Designing a nanobody against adenylate kinase

The target is adenylate kinase from Nocardioides sp.: MRLIIMGPPGAGKGTQAKYIAEHFKIPAISTGDIFRANVTEGTPLGVEAKRYMDAGEYVPDEVTNRMVRNRIDEPDAVGGFLLDGYPRTVAQVEELDGMIRFTGHRLDAVVCLTVDQDEIVGRLLQRAQVEGRADDTEDVIRRRQDLYLEQTAPLIEIYKQRDLVHEVDGIGEVDEVTARIFQALDVIPES

The starting nanobody, numbered sequentially along the chain: QLQLVETGGGLVKPGGSLRLSCVVSGFSVIFYAMAWVRQAPGKELEWVSSIELFEFMIYYEDSVKGRFTISTDNAKNTLYLQMSSLKPEDTAVYYCARDAGGDDGGDFDHWGQGTQVTVSS

Modelled complex:
Amino acid sequence: MRLIIMGPPGAGKGTQAKYIAEHFKIPAISTGDIFRANVTEGTPLGVEAKRYMDAGEYVPDEVTNRMVRNRIDEPDAVGGFLLDGYPRTVAQVEELDGMIRFTGHRLDAVVCLTVDQDEIVGRLLQRAQVEGRADDTEDVIRRRQDLYLEQTAPLIEIYKQRDLVHEVDGIGEVDEVTARIFQALDVIPES
Amino acid sequence: QLQLVETGGGLVKPGGSLRLSCVVSGFSVIFYAMAWVRQAPGKELEWVSSIELFEFMIYYEDSVKGRFTISTDNAKNTLYLQMSSLKPEDTAVYYCARDAGGDDGGDFDHWGQGTQVTVSS
């Protein structure tokens, strides 16, 4: 299975990514982890990325795409993977298609955790262990939700037009959400 | 041991400038979303600015856009907030905070102790 997971901050995306990865016996791969590994290990791409970051510049898509390609070509990912945080642009959608097609495979699904913004805000405020600060962080939480939605809307539309999107209600207990995801994904033929 | 230590607060007249610093130990600022959050006397916490270096995403609350600049010195593992054209309504305790990251992003898991900024005639 070759999967993408999407969801706003606070939707429980990483918890679900862990269970999806265990279920299909594939690695859960985040772009943050890829960047951290390359920078920490001092790979040629990590050195290049750090140079941009130190100069206060964007890391070019070319660098990001090469890091992702290197990661999904590793032995543990040859049989499939679950991506989190990539793609983030329309150009990266096309780049990922090329990466997967080059191996004779296809993207199998995009899991989109859907949540009510008010429900996420309520959840995160309940979880916060900040004396007198839980209610005070609401505007921060809402702003981050809005930025996520702006960033991801064009990508979701592309994947919907390809019939790859599985919208899953992210509200509920962890096991209930996991069960909904597996119900959507277990009927999909592997490539 | 994770620590975030803010400095650089003080008393300044309207129209003045201050630079806040947050020295970080126990993790690298280049791998996390970092933020400045403030609390005026008797008011709720208000998000001010965030930076995610590895995504080059910098965000400002509308009331501080064009007046405040968030930045880092990666060699010193330090987050900055350069404040200019300060107004009395900017009076607050300013906190440095780290986004929890991971699966639940949007929740701050580590906070500094804060530094007082007072803008008064």
């Amino acid at each position: 299975m070759r999967l993408i997971i999407m969801g706003p901050p606070g939707a429980g995306k990483g918890t679900q990514a862990k269970y999806i990865a265990e279920h299909f016996k594939i690695p859960a791969i985040s772009t943050g982890d890829i960047f951290r590994a390359n920078v920490t290990e001092g790979t040629p791409l990590g050195v290049e990325a750090k140079r941009y970051m130190d100069a206060g510049e964007y890391v070019p898509d070319e660098v990001t795409n090469r890091m992702v390609r290197n990661r999904i070509d590793e032995p543990d990912a040859v049989g499939g993977f679950l991506l989190d945080g990539y793609p983030r642009t329309v150009a990266q959608v096309e780049e990922l298609d090329g990466m997967i097609r080059f191996t004779g495979h296809r993207l199998d699904a995009v899991v989109c955790l859907t949540v009510d913004q008010d429900e996420i805000v309520g959840r995160l405020l309940q979880r916060a262990q900040v004396e007198g600060r839980a209610d005070d962080t609401e505007d921060v939480i809402r702003r981050r939700q809005d930025l996520y939605l702006e960033q991801t809307a064009p990508l979701i539309e592309i994947y919907k037009q390809r019939d790859l999107v599985h919208e899953v209600d992210g509200i509920g207990e962890v096991d209930e959400v996991t069960a909904r995801i597996f119900q959507a994904l277990d009927v999909i033929p592997e490539s | 041991q994770l620590q975030l230590v803010e400095t650089g607060g003080g008393l300044v007249k309207p129209g003045g400038s201050l630079r806040l610093s947050c020295v970080v130990s126990g993790f690298s600022v280049i791998f996390y979303a970092m933020a400045w959050v403030r609390q005026a006397p008797g008011k709720e916490l208000e998000w001010v600015s965030s930076i995610e270096l590895f995504e080059f995403m910098i965000y400002y609350e509308d009331s501080v856009k064009g007046r405040f600049t968030i930045s880092t010195d990666n060699a010193k593992n330090t987050l900055y907030l350069q404040m200019s054209s300060l107004k009395p309504e900017d009076t607050a305790v300013y906190y440095c905070a780290r986004d929890a990251g991971g699966d639940d992003g949007g929740d701050f898991d580590h906070w500094g102790q804060g530094t007082q900024v007072t803008v008064s005639s």

Every structure and verdict here is computed by a predictive model, not measured in a laboratory.

What happens when the binder's Gly105, in CDR3, changes to Ser?

Prediction: The mutant comes out about level with the starting design, which remains the incumbent, the best so far. Serine adds a hydroxyl and restricts the backbone, but neither design is placed reliably enough to interpret its contacts.

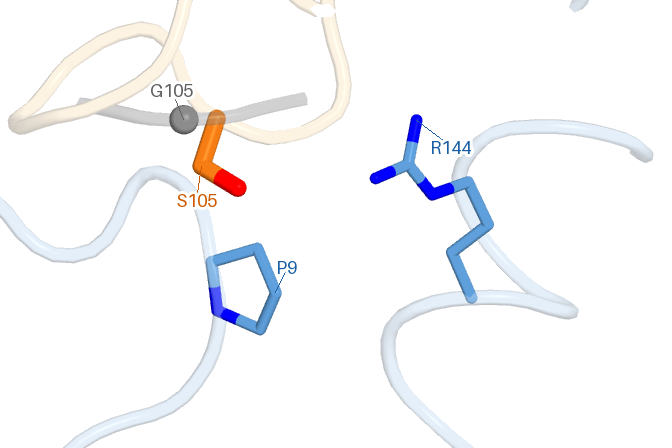
Gly105 to Ser, with the old residue in gray, the new one in orange, and target Pro9 and Arg144 in blue. The close-ups each come from a single predicted structure, whose polar contacts are dashed; a bond that most other predictions lack is treated as absent in the text.

What about changing all three loops, with Phe31 to Leu in CDR1, Phe54 to Arg in CDR2 and Gly105 to Thr in CDR3?

Prediction: The result is roughly a tie, and the incumbent stays. Trading aromatic rings for a smaller hydrophobic group and a positive charge, alongside the threonine, leaves the binder's placement uncertain.

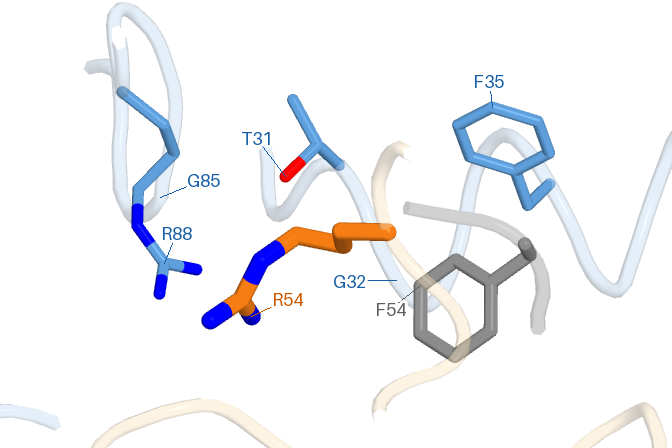
Phe54 to Arg near target Thr31, Phe35 and Arg88, with the old binder laid onto the new pose.

How does Phe31 to Tyr fare alone?

Prediction: It draws about even and is set aside. Tyrosine keeps the CDR1 ring and adds a hydroxyl, but no dependable binding arrangement emerges.

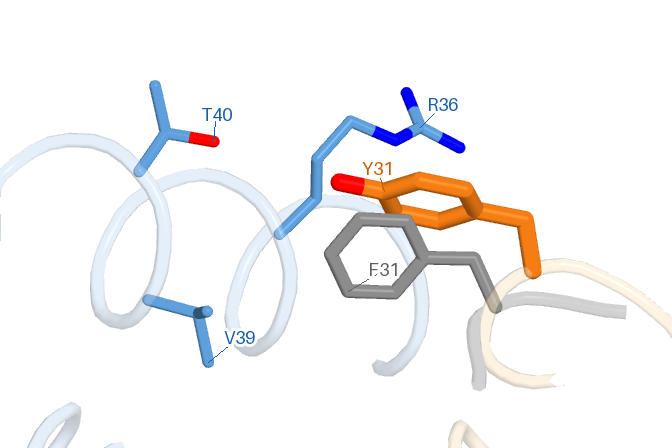
Phe31 to Tyr beside target Arg36, Val39 and Thr40.

What follows from Ile30 to Gln, Phe31 to Trp and Ala33 to Lys in CDR1, together with Gly105 to Ser?

Prediction: This mutant comes out behind and is dropped. CDR1 gains bulk, polarity and positive charge, but with both poses uncertain, contacts cannot explain the loss.

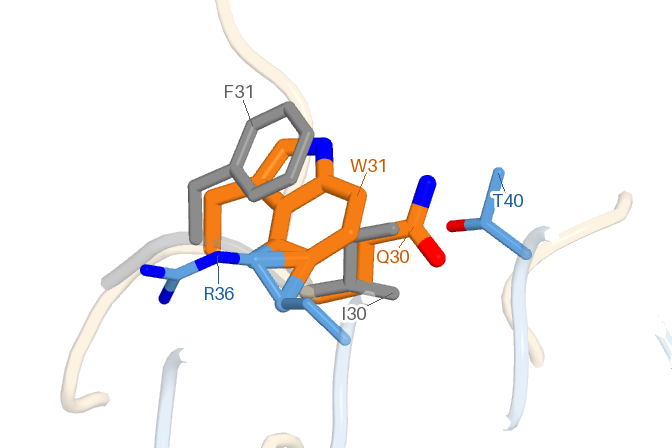
Phe31 to Trp and Ile30 to Gln near target Arg36 and Thr40, with the old binder laid onto the new pose.

How does Leu53 to Arg in CDR2 do when combined with Gly102 to Ser and Gly105 to Thr in CDR3?

Prediction: The mutant comes out ahead, and all three mutations carry forward. There is now a credible pose, though the new residues make only glancing contact: Arg53 with target Met53, Ser102 with target Gly14 and Asp84, and Thr105 with target Gly10. Replacing glycines may steady CDR3, but no mutation can be credited separately.

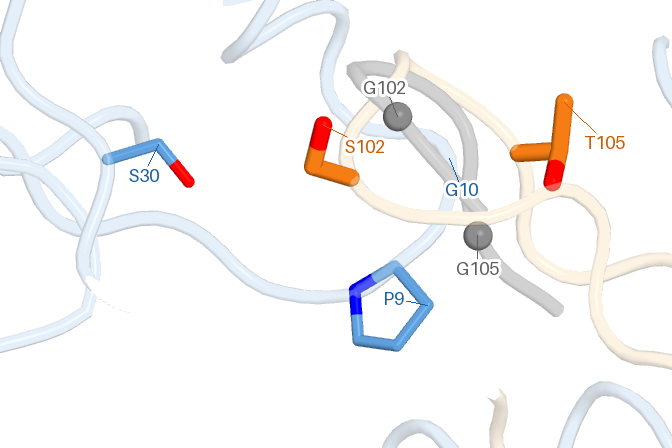
Gly105 to Thr and Gly102 to Ser near target Pro9, Gly10 and Ser30.

On this incumbent, what does Phe31 to Leu do alone?

Prediction: It finishes about level and is not kept. Leucine preserves the ring's contacts with target Arg36 and Val39 and the backbone hydrogen bond to Arg36, but loses target Phe35. Binder Tyr32 now rests against that arginine, so gains and losses may cancel.

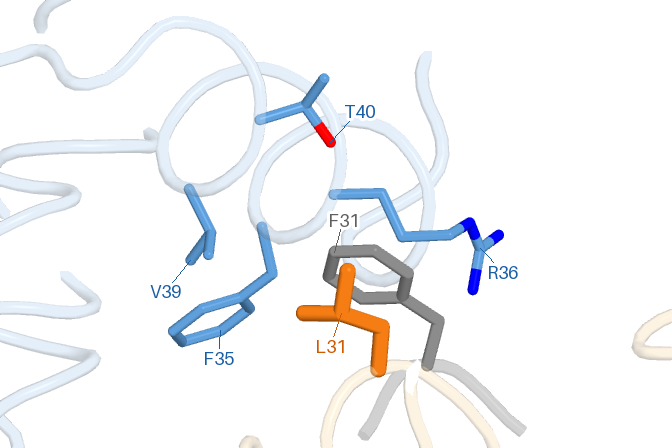
Phe31 to Leu beside target Phe35, Arg36, Val39 and Thr40.

And if Phe31 to Leu is paired with Met57 to Glu in CDR2?

Prediction: Neither design pulls ahead, so the incumbent stands. Leucine behaves as before. Methionine only brushes target Gln151, and the glutamate only brushes target Tyr58 and Gln151, finding no positive partner for its charge.

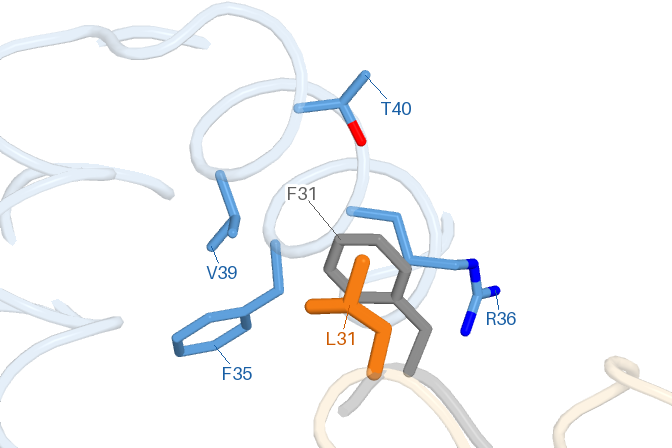
Phe31 to Leu in the double mutant, with target Phe35, Arg36, Val39 and Thr40.

What comes of Phe54 to Arg in CDR2 with Asp107 to Leu in CDR3?

Prediction: The pair edges slightly ahead and is adopted. Where aspartate hardly reaches the target, leucine nestles among target Leu124, Arg127, Ala128, Arg133, Asp136 and Ile141, and its backbone hydrogen bonds to target Arg144. That partly hydrophobic patch plausibly suits it. Binder Arg54 keeps the ring's contact with target Phe35 but lies near the like charge of target Arg88, which may limit the joint gain.

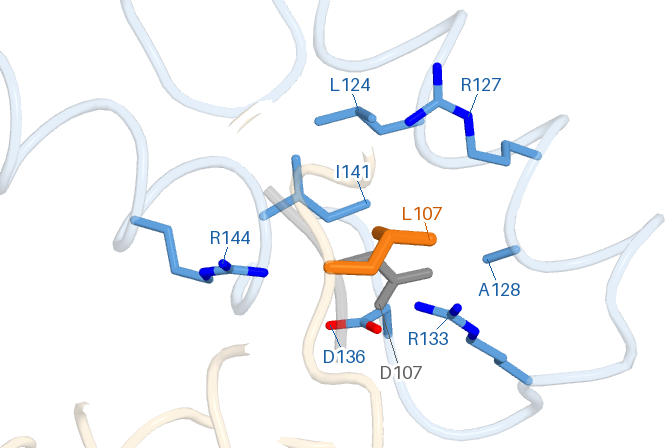
Asp107 to Leu among target Leu124, Arg127, Arg133, Ile141 and Arg144.

What is the effect of Phe108 to Tyr, one step along CDR3?

Prediction: Tyrosine comes out ahead and joins the incumbent. Either ring lies against target Val140 and Arg144, with a backbone hydrogen bond to target Arg133. The added hydroxyl has no evident partner, so the contacts leave this gain unexplained.

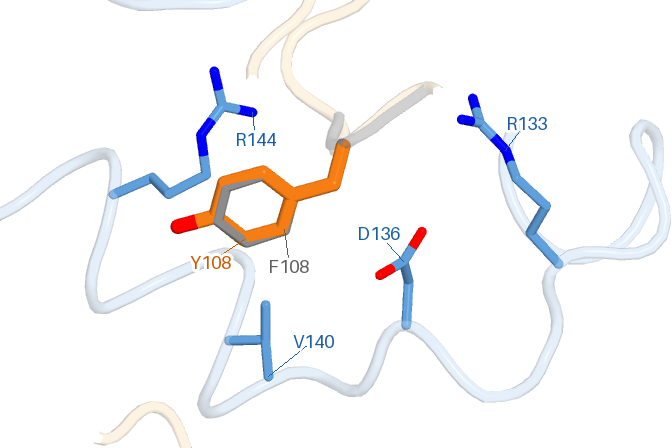
Phe108 to Tyr with target Arg133, Asp136, Val140 and Arg144.

What happens with Phe31 to Leu and Ala33 to Glu in CDR1, plus Glu55 to Phe and Met57 to Glu in CDR2?

Prediction: This mutant comes out far ahead, and all four mutations are kept. Glu33 forms a salt bridge with target Arg144, where alanine has no lasting contact. Binder positions 52 and 55 give up their salt bridges to target Arg88. Binder Glu57 takes over that pairing, replacing methionine's uncharged contact, and also hydrogen bonds to target Gln151. Phe55 lies against target Gly32 and Arg88, while Leu31 holds target Arg36 and Val39.

Better placement of negative charge is a likely explanation. Since binder Leu31 and Glu57 make little difference on an earlier incumbent, any benefit from them probably depends on their surroundings.

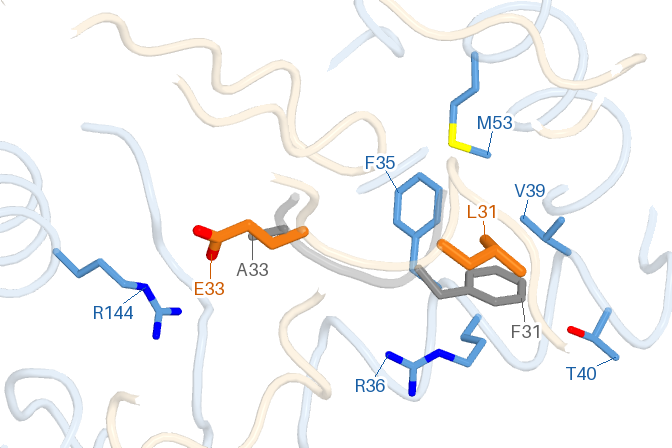
Phe31 to Leu and Ala33 to Glu with target Phe35, Arg36, Val39 and Arg144.

How does CDR3 respond to Gly106 to Ile?

Prediction: The mutant falls far behind and is discarded. Glycine's backbone hydrogen bonds to target Arg144, whereas with isoleucine the binder has no trustworthy placement. The loop may need a turn that a bulky, branched residue cannot make.

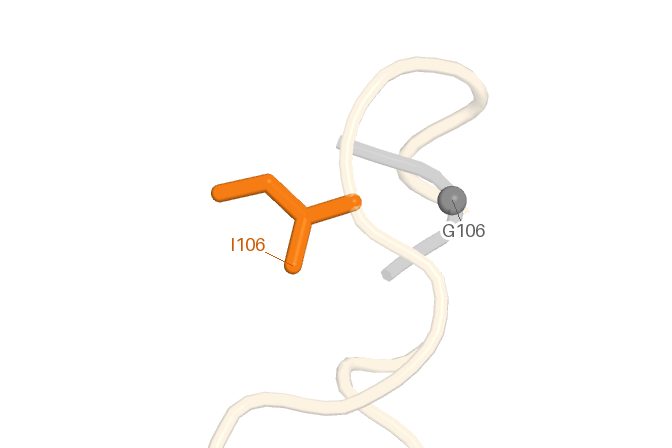
Gly106 to Ile, with the old binder laid onto the new pose and no target residue close enough to draw.

What about Phe55 to Trp and Phe56 to Ile in CDR2, with Asp103 to Met and Asp104 to Asn in CDR3?

Prediction: The combination lands far behind, leaving the incumbent in place. Met103 loses aspartate's salt bridge to target Lys13. Asn104 loses hydrogen bonds to the target backbone from Lys13 to Thr15, in a phosphate-binding loop suited to negative groups. Trp55 reaches additional target residues, including Phe35 and Tyr86, while Ile56 keeps target Tyr58 but loses target Glu57. Removing the acids is a plausible cause, though this mutant does not isolate it.

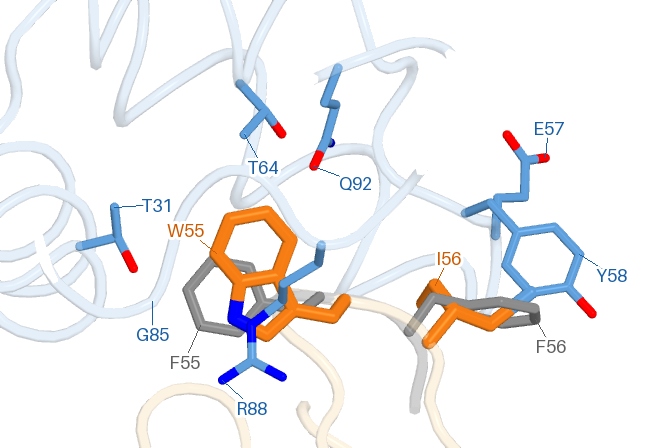
Phe55 to Trp and Phe56 to Ile near target Thr31, Glu57, Tyr58, Thr64 and Arg88.

What does Gly101 to Asp do in CDR3?

Prediction: It moves ahead and becomes the incumbent. Glycine has no persistent target contact, while aspartate forms a salt bridge with target Arg36. Pairing this arginine, which CDR1 already touches, probably accounts for the gain.

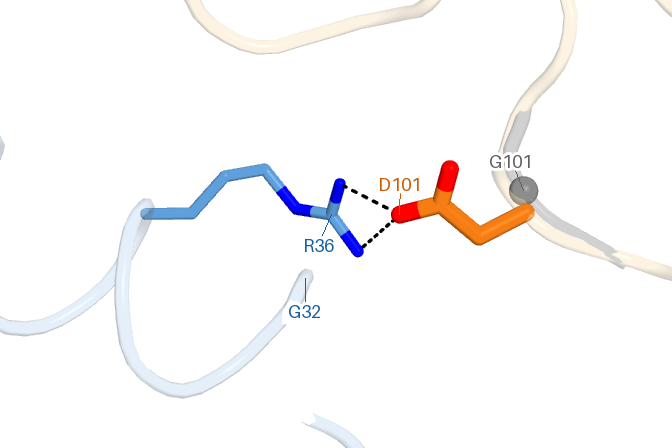
Gly101 to Asp beside target Gly32 and Arg36.

Back in CDR1, how does Leu31 to Met compare?

Prediction: Methionine comes out behind, so leucine stays. The longer chain retains target Arg36 and Val39 and also reaches target Met53. However, binder Arg53 and Arg54 lose their contact with Met53, and binder Glu33 loses its salt bridge to target Arg144. The local gain seems to cost more elsewhere.

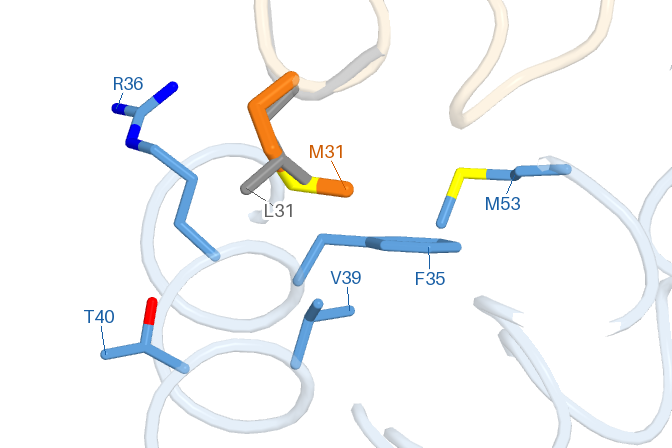
Leu31 to Met with target Arg36, Val39 and Met53.

What results from Arg54 to His, Glu57 to Asp and Tyr59 to Trp in CDR2, plus Gly106 to Ser in CDR3?

Prediction: The mutant trails far behind and is dropped. Asp57 retains the links to target Arg88 and Gln151, and Trp59 still meets target Leu147. His54 loses arginine's hydrogen bond to target Gly32, and Ser106 loses glycine's to target Arg144. The binder shifts, and its Glu33 salt bridge disappears. This fits a need for glycine at 106, although the other mutations may contribute.

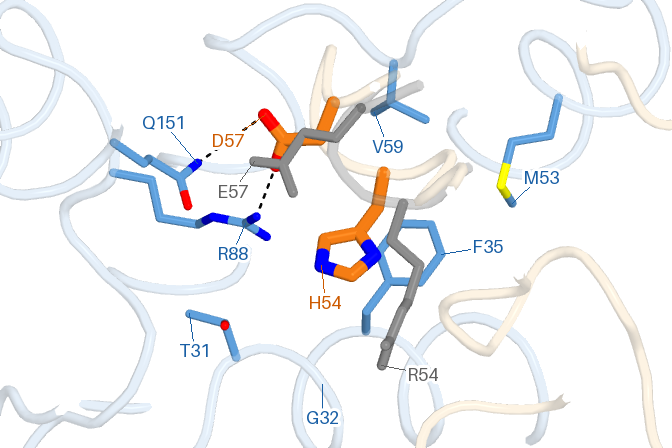
Arg54 to His and Glu57 to Asp near target Gly32, Phe35, Met53, Arg88 and Gln151.

What if a CDR2 acid is shortened, with Glu52 to Asp?

Prediction: The mutant comes out slightly ahead and is kept. Neither residue makes sustained contact with the target. Binder Asp99 settles against target Arg144 again, so the small benefit may be indirect.

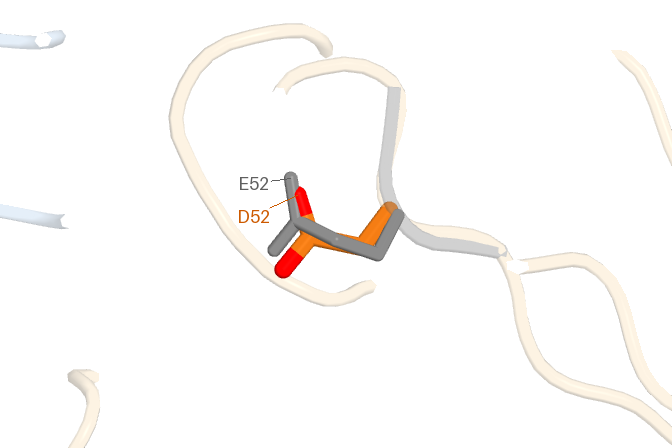
Glu52 to Asp, with no target residue close enough to draw.

How does Asp104 to His fare in CDR3?

Prediction: Histidine ends up far behind, and aspartate remains. The hydrogen bond to target Thr15 gives way to contact with target Lys13 and hydrogen bonds to target Gly10 and Asp84. These apparently cannot substitute for a small acid at the phosphate-binding loop.

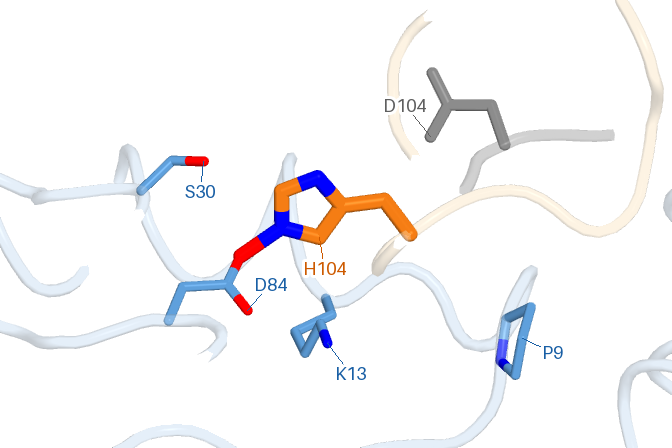
Asp104 to His near target Pro9, Lys13, Ser30 and Asp84, with the old binder laid onto the new pose.

The best design overall is the incumbent left by Glu52 to Asp. It has a confidently modelled interface and comes out far ahead of the start in the prediction.

Its sequence is: QLQLVETGGGLVKPGGSLRLSCVVSGFSVILYEMAWVRQAPGKELEWVSSIDRRFFEIYYEDSVKGRFTISTDNAKNTLYLQMSSLKPEDTAVYYCARDADSDDTGLYDHWGQGTQVTVSS

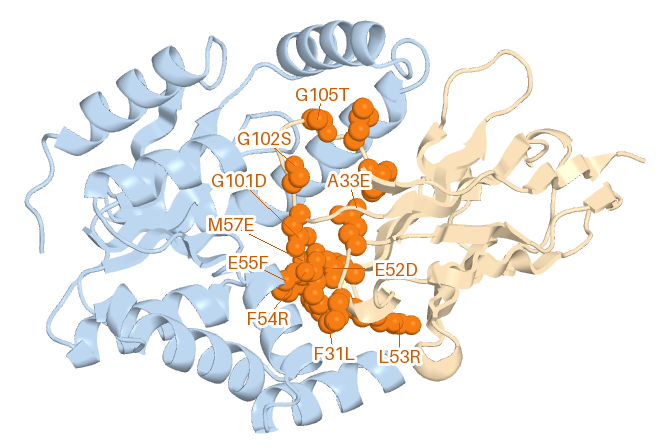
The whole final complex, with the target pale blue, the binder pale orange and side chains that differ from the start as orange spheres.

For this target, the predictions favor precisely placed acids on the binder: Glu33 and Asp99 facing target Arg144, Glu57 facing target Arg88, Asp101 facing target Arg36, and Asp103 and Asp104 at the target loop from Gly10 to Thr15. They also favor hydrophobic or aromatic support, with Leu31 at target Val39, Phe55 at target Phe35, Leu107 at target Ile141, and Tyr108 and framework Trp47 at target Val140. They argue against replacing binder Gly106, removing the charge at 104, or lengthening Leu31 to methionine, and more broadly against gaining contact at the expense of well-placed salt bridges.